Target, the small ribosomal subunit protein bS20 from bacteria: MPNLKSSKKRARQAIKRTAYNRYWRKTMKTYIKKARKAILAGNLEEARKLVYDAQRMIDKVASKGVIHKREAARRKSRIMGMLAKAEKSMAQTQE
Binder, a 71-residue minibinder, as it stood at the start: PPYSDEEVRAAARKVLALAEETDDLVDIQDEVDDATGADSDLMRQVQRYLEKEGSPAARRALKAISLLLGE

Modelled complex:
Amino acid sequence: MPNLKSSKKRARQAIKRTAYNRYWRKTMKTYIKKARKAILAGNLEEARKLVYDAQRMIDKVASKGVIHKREAARRKSRIMGMLAKAEKSMAQTQE
Amino acid sequence: PPYSDEEVRAAARKVLALAEETDDLVDIQDEVDDATGADSDLMRQVQRYLEKEGSPAARRALKAISLLLGE
């Protein structure tokens, strides 16, 4: 026999889990966006601070089960690589 | 791992939808990361799909992906 109460409970839990995941993914994306903007603007001192903050947030969001560890590693590697490229370009500027 | 044509099209459509609404490359890059799980292999397949489009939004999306891949 189908259990209507059990189906409704699962639906409510799915809605809450979806909202929870959406909130933390959005929060993580905000941190990453701030870091990327600082990198592209060439403000490398600020960019280093914001990349550090973004890395911590990516790890926090992964620890909550919102994103897989593999996705977290990819996102951290990407933002660190962008910063490193910007720092290399700046270090090679003689003026 | 290999991605189906449907997965590539779905990711590309998400990126194009945002690129039609904005010219902010950072916003488009964020959508690319989200749509592809930051996976470079899927990004490259999305690139190939977008090269067929020819629209201004597709060009912005291609630029955003190129910057993400360090090209």

In the cell, bS20 binds ribosomal RNA, and the face considered here is as basic as that role suggests. The site lies on the target's helices and is dominated by positive charge: R25, K29, K33, R36, K37, R74, R75, R78 and K85. Among these sit one acid, E71, and two nonpolar side chains, L40 and M82. Both the structures and the effects described below were computed, not measured in a laboratory.

In the starting model, the binder met this surface mostly with its helix 2. There D27 formed a salt bridge with K33, D33 with R36, and D34 with R25, K29 and R75, while V26 rested against K33, R36 and K37. In the loop that follows, A38 and D39 lay against R74, and D39 also formed a salt bridge with it. S40 and M43 on helix 3 and L68 on helix 4 gathered around R78, and the backbone of G70 hydrogen-bonded to K85. Each round below tested a change against the template, meaning the best design up to that point.

The first round made the substitution V26D, on helix 2. The grip of the V26D variant on the target was predicted to loosen greatly, so the template kept its valine. V26 had lain against K33, R36 and K37; with aspartate, the model was too uncertain for its contacts to be read. An acid beside three basic residues looks sensible on charge alone, but the likely cost was the nonpolar surface that valine had offered to the long side chains around it.

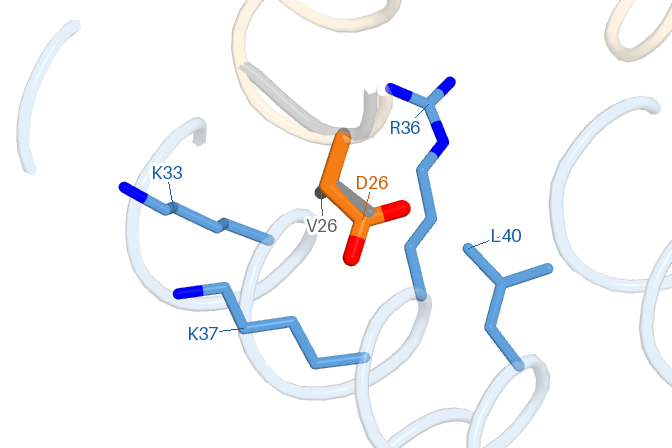
V26D laid onto the earlier design's pose, with the old side chain in gray, the new one in orange, and target residues K33, R36, K37 and L40 in blue. Dashes in these pictures mark polar contacts in a single prediction; the text goes by what most predictions agree on, which may be fewer bonds.

The next round put a different side chain at the same place, V26N. Note: V26N was expected to weaken the complex with the target, and the template was kept. Again the model gave no dependable view of the new residue against K33, R36 and K37. Asparagine is close to aspartate in size but carries no charge, so charge alone is unlikely to explain the trouble at this position. The loss of a nonpolar side chain fits both results.

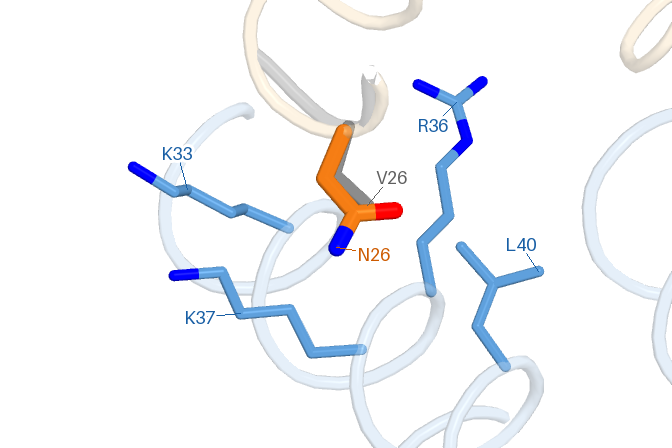
V26N laid onto the earlier design's pose, with target residues K33, R36, K37 and L40.

D33Q came next, one helical turn or so before the loop. What D33Q did to binding, by prediction, was weaken it severely, and D33 stayed in the template. The aspartate had formed a salt bridge with R36. Glutamine is polar but neutral, so it cannot replace that ionic pairing, which is the probable reason for the drop. The variant's own contacts could not be read with confidence.

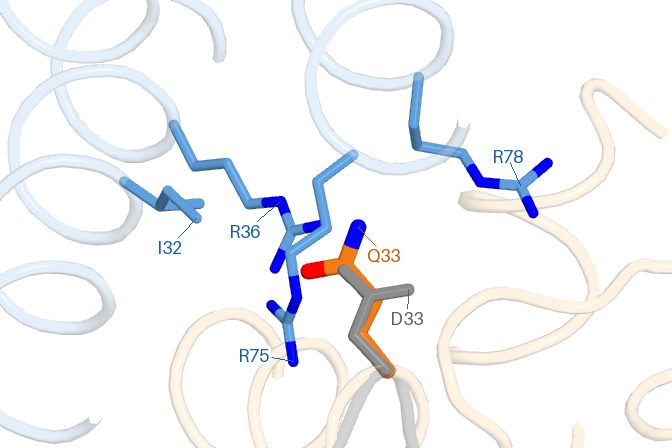
D33Q laid onto the earlier design's pose, with target residues I32, R36, R75 and R78.

Attention then moved to helix 4, with L68A. The grip of the L68A variant on the target was predicted to loosen, and the template did not change. L68 had touched R78 in two ways: its side chain lay against the arginine, and its backbone hydrogen-bonded to it. The alanine model was not settled enough to show what remained. Alanine is nonpolar too, but much smaller, so lost contact area is a reasonable inference.

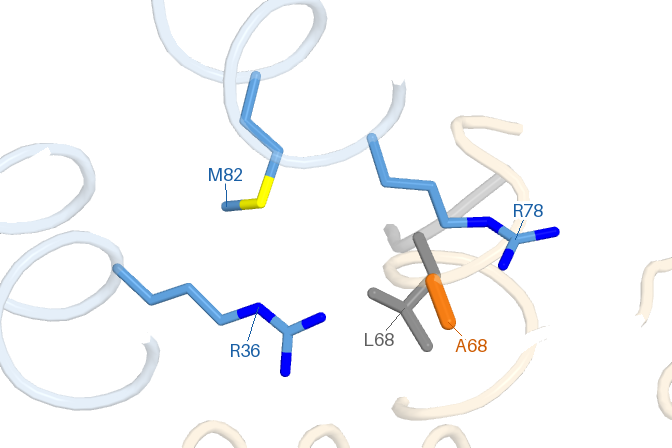
L68A on helix 4, with target residues R36, R78 and M82.

The following round returned to helix 2 with D34N. Note: D34N was expected to weaken the complex with the target, so the aspartate was retained. D34 had been the most connected acid in the interface, with salt bridges to R25, K29 and R75. Asparagine has nearly the same size but no negative charge, and losing that charge among three basic partners probably accounts for the result. No reliable contacts could be assigned to the new side chain.

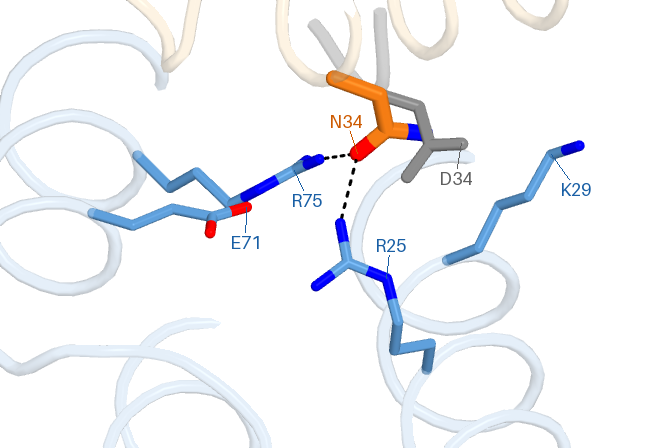
D34N on helix 2, with target residues R25, K29, E71 and R75.

Q29M, also on helix 2, replaced a polar side chain with a nonpolar one of similar length. What Q29M did to binding, by prediction, was strengthen it greatly, and the variant became the new template. Q29 had lain against R36 alone. M29 kept that contact and added M82, one of the few nonpolar residues in the site. Methionine is better suited than glutamine to meeting another methionine, which likely helped.

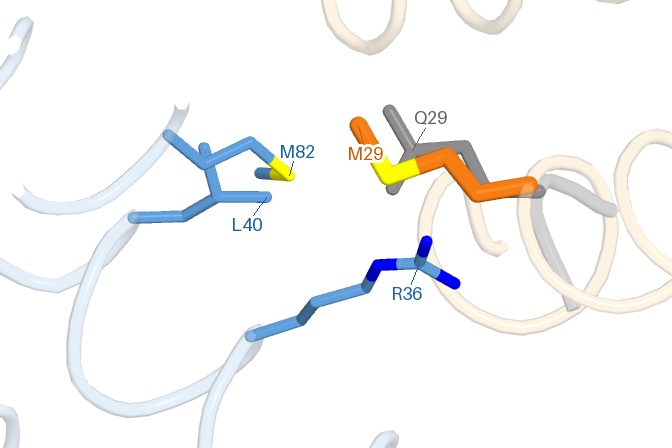
Q29M on helix 2, with target residues R36, L40 and M82.

With M29 in place, the next substitution was G37K, in the loop after helix 2. The grip of the G37K variant on the target was predicted neither to tighten nor to loosen appreciably, and the template kept its glycine. Both residues had only marginal contact with E71 and R74. Lysine's charge suits E71 but not R74, so its influences may have roughly cancelled.

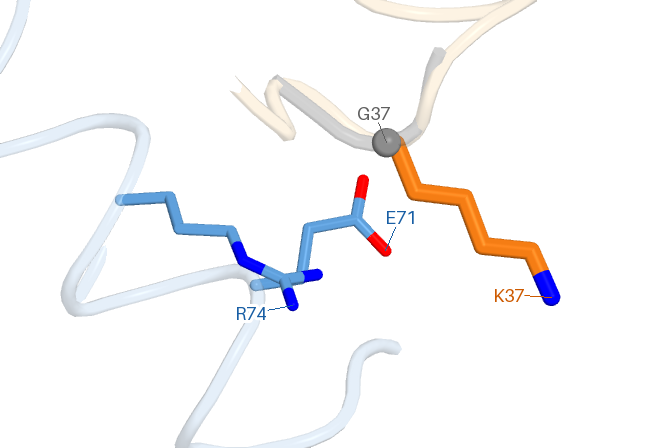
G37K in the loop after helix 2, with target residues E71 and R74.

D24P changed the loop just ahead of helix 2. Note: D24P was expected to weaken the complex with the target severely, and it was not carried forward. D24 had come only lightly into contact with K37, and the proline had no lasting contact at all. Elsewhere, D33 gained a salt bridge with R78, which evidently did not compensate. Proline removes a negative charge near a lysine, but so slight a contact does not by itself explain so large a loss.

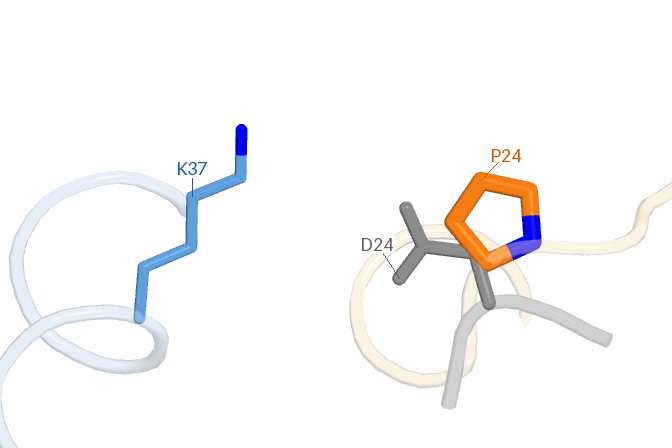
D24P in the loop before helix 2, with target residue K37.

L18K placed a charged residue on helix 1. What L18K did to binding, by prediction, was leave it essentially as it was, so the template stood. Neither the leucine nor the lysine had a lasting contact with the target. That distance from the interface is the simplest explanation for the small effect.

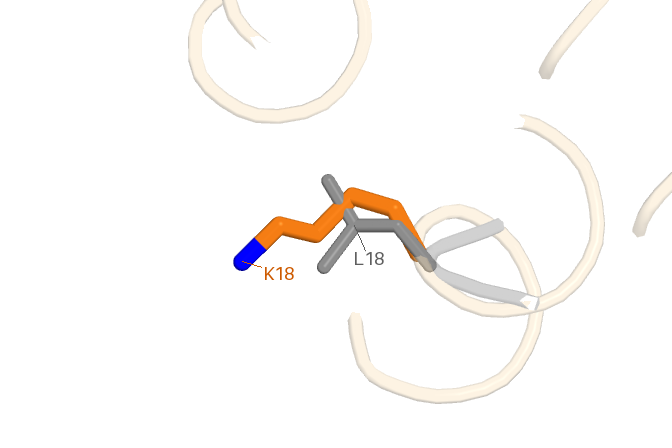
L18K on helix 1, where no target residue is close enough to be drawn.

L68A was then tested a second time, now alongside M29. The grip of the L68A variant on the target was predicted to loosen here as well, and L68 was kept. This time the contacts could be read. Leucine's packing against R78 and its backbone hydrogen bond to that residue gave way to faint contact with R36 and R78. The smaller side chain again seems the likely cause, and M29 did not make up for it.

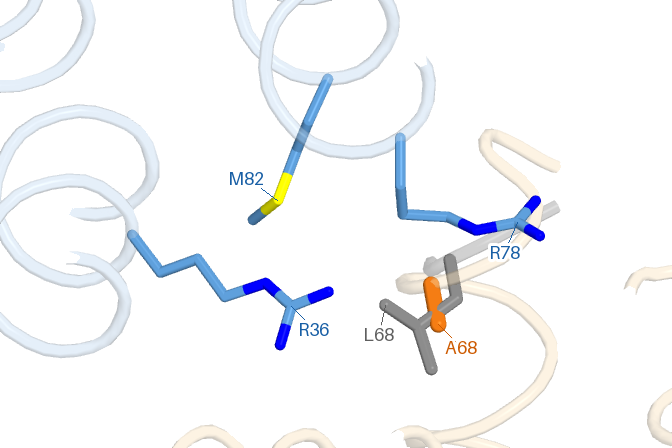
L68A in the template carrying M29, with target residues R36, R78 and M82.

The neighboring position was changed next, with L69Y. Note: L69Y was expected to weaken the complex with the target severely, and the template was unchanged. This happened even though Y69 itself gained contact: L69 had only grazed R78, while the tyrosine lay against it and hydrogen-bonded to it. D24 also gained a salt bridge with K37, D33 one with R78, and L67 a contact with L40. In exchange, S40 and the backbone of L68 lost their hydrogen bonds to R78. The larger side chain may have displaced those partners, though the contacts alone do not settle why the loss was so large.

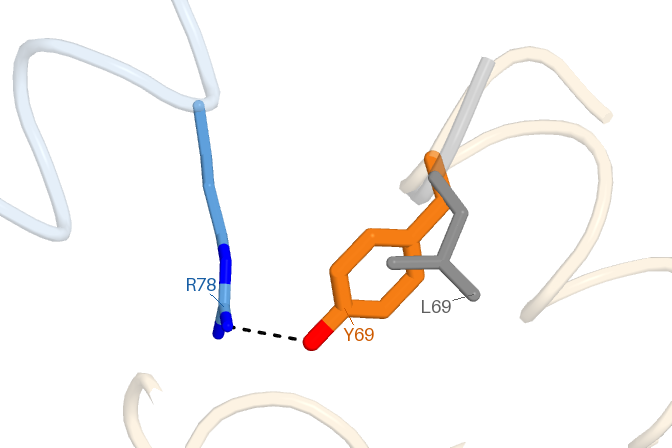
L69Y on helix 4, with target residue R78.

A58S made a small change earlier on helix 4. What A58S did to binding, by prediction, was leave it about as it was, and the alanine stayed. Neither side chain had a steady contact with the target, so adding one small polar group there had little opportunity to matter.

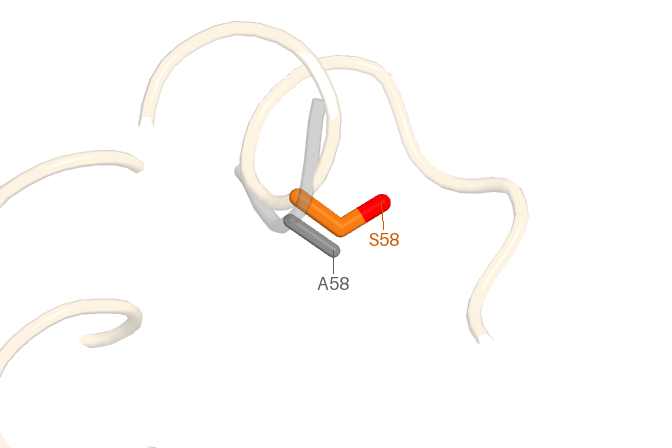
A58S on helix 4, where no target residue is close enough to be drawn.

L68W tested a large aromatic side chain where alanine had been tried. The grip of the L68W variant on the target was predicted to loosen greatly, and leucine held its place in the template. The leucine had packed against R78 and hydrogen-bonded to it through its backbone; the tryptophan's position could not be modelled reliably. With alanine too small and tryptophan perhaps too bulky, the results at this position suggest a space that suits a side chain of middling size.

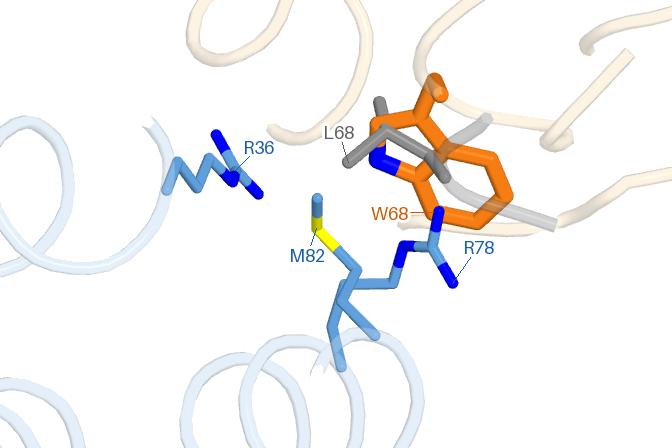
L68W on helix 4, with target residues R36, R78 and M82.

M43A shortened a nonpolar side chain on helix 3. Note: M43A was expected to leave the complex with the target largely unchanged, and the template kept M43. The methionine had rested against R78, and the alanine no longer reached the target. D33 also lost a salt bridge with R75, and the backbone of L68 its hydrogen bond to R78. Against that, D24 gained a salt bridge with K37, and D33 one with R78. These new ionic contacts may have offset what was lost.

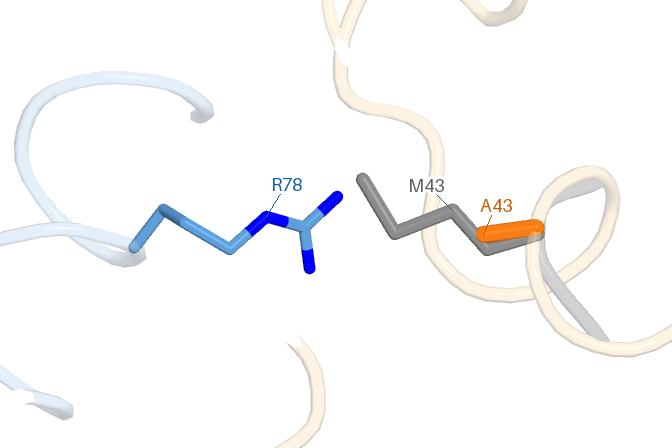
M43A on helix 3, with target residue R78.

D30S, next to M29 on helix 2, exchanged an acid for a small neutral residue. What D30S did to binding, by prediction, was strengthen it, and the variant, with M29 and S30 together, became the template. The contacts do not explain this: D30 had packed against K29 and formed a salt bridge with it, while S30 only skimmed K29 and R36. One possible inference is that removing a charge eased repulsion among the many acids on helix 2.

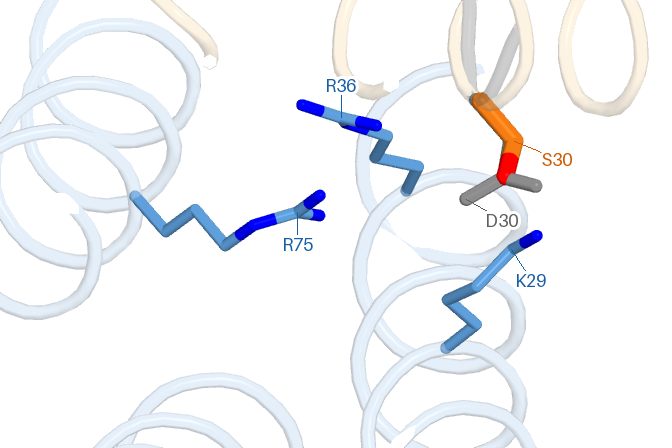
D30S on helix 2, with target residues K29, R36 and R75.

E21S removed an acid from helix 1. The grip of the E21S variant on the target was predicted to stay about the same, and E21 was retained. Neither residue had a steady contact with the target, which fits the lack of a clear effect.

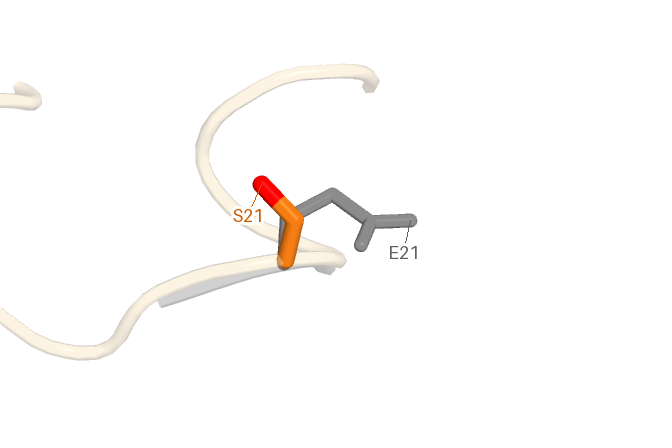
E21S on helix 1, where no target residue is close enough to be drawn.

A38D put an acid into the loop that faces R74 and R78. Note: A38D was expected to weaken the complex with the target severely, and the template kept its alanine. A38 had packed against R74 and hydrogen-bonded to R78 through its backbone. D38 extended the backbone hydrogen bonding to R74, packed against R74 and R75, and formed a salt bridge with R75. Yet it also sat near E71, another acid, while D34 lost its salt bridges with R25 and R75 and D39 its packing against R74. Repulsion from E71 is a likely part of the cost.

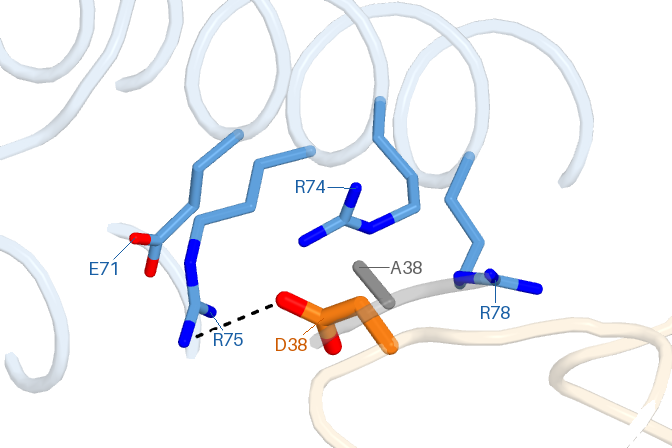
A38D in the loop after helix 2, with target residues E71, R74, R75 and R78.

The best design overall was therefore the one carrying Q29M and D30S, predicted to bind far better than the starting design.

Best design: PPYSDEEVRAAARKVLALAEETDDLVDIMSEVDDATGADSDLMRQVQRYLEKEGSPAARRALKAISLLLGE

Its interface was modelled with confidence. M29 touched R36 and M82, D33 formed salt bridges with both R36 and R75, and D34 kept its three basic partners. The backbone of G37 hydrogen-bonded to R74.

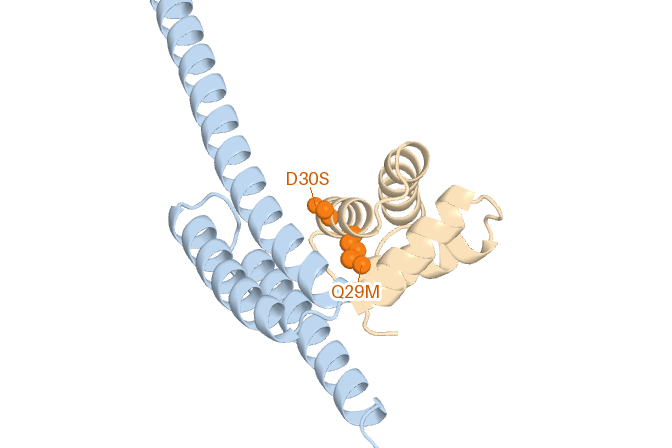
The whole complex, with the target in pale blue, the binder in pale orange, and the side chains that differ from the start, M29 and S30, as orange spheres.

For this target, the predictions favor a helix 2 that combines well-placed acids with a few nonpolar contacts. D33 and D34 should keep their negative charge, since a neutral amide at either one was predicted to cost binding. Position 26 favors nonpolar valine over aspartate or asparagine, even with basic residues all around it. Position 29 favors methionine, which can reach M82 as well as R36. More acid is not always better: serine was favored over aspartate at position 30, for reasons the contacts leave open, and an acid at position 38, near E71, was strongly disfavored.

Around R78, the predictions favor leucine at position 68, with both alanine and tryptophan disfavored, and leucine rather than tyrosine at 69. Proline at position 24 is best avoided. M43 seems less critical, since alanine there made little difference, and lysine at 37 was tolerated without benefit. Positions 18, 21 and 58 lie away from the contacts, and the single changes tried there offered no clear gain. D27, D39, S40 and G70 also touch the target in the model, but they were never varied, so their importance remains an expectation drawn from their contacts.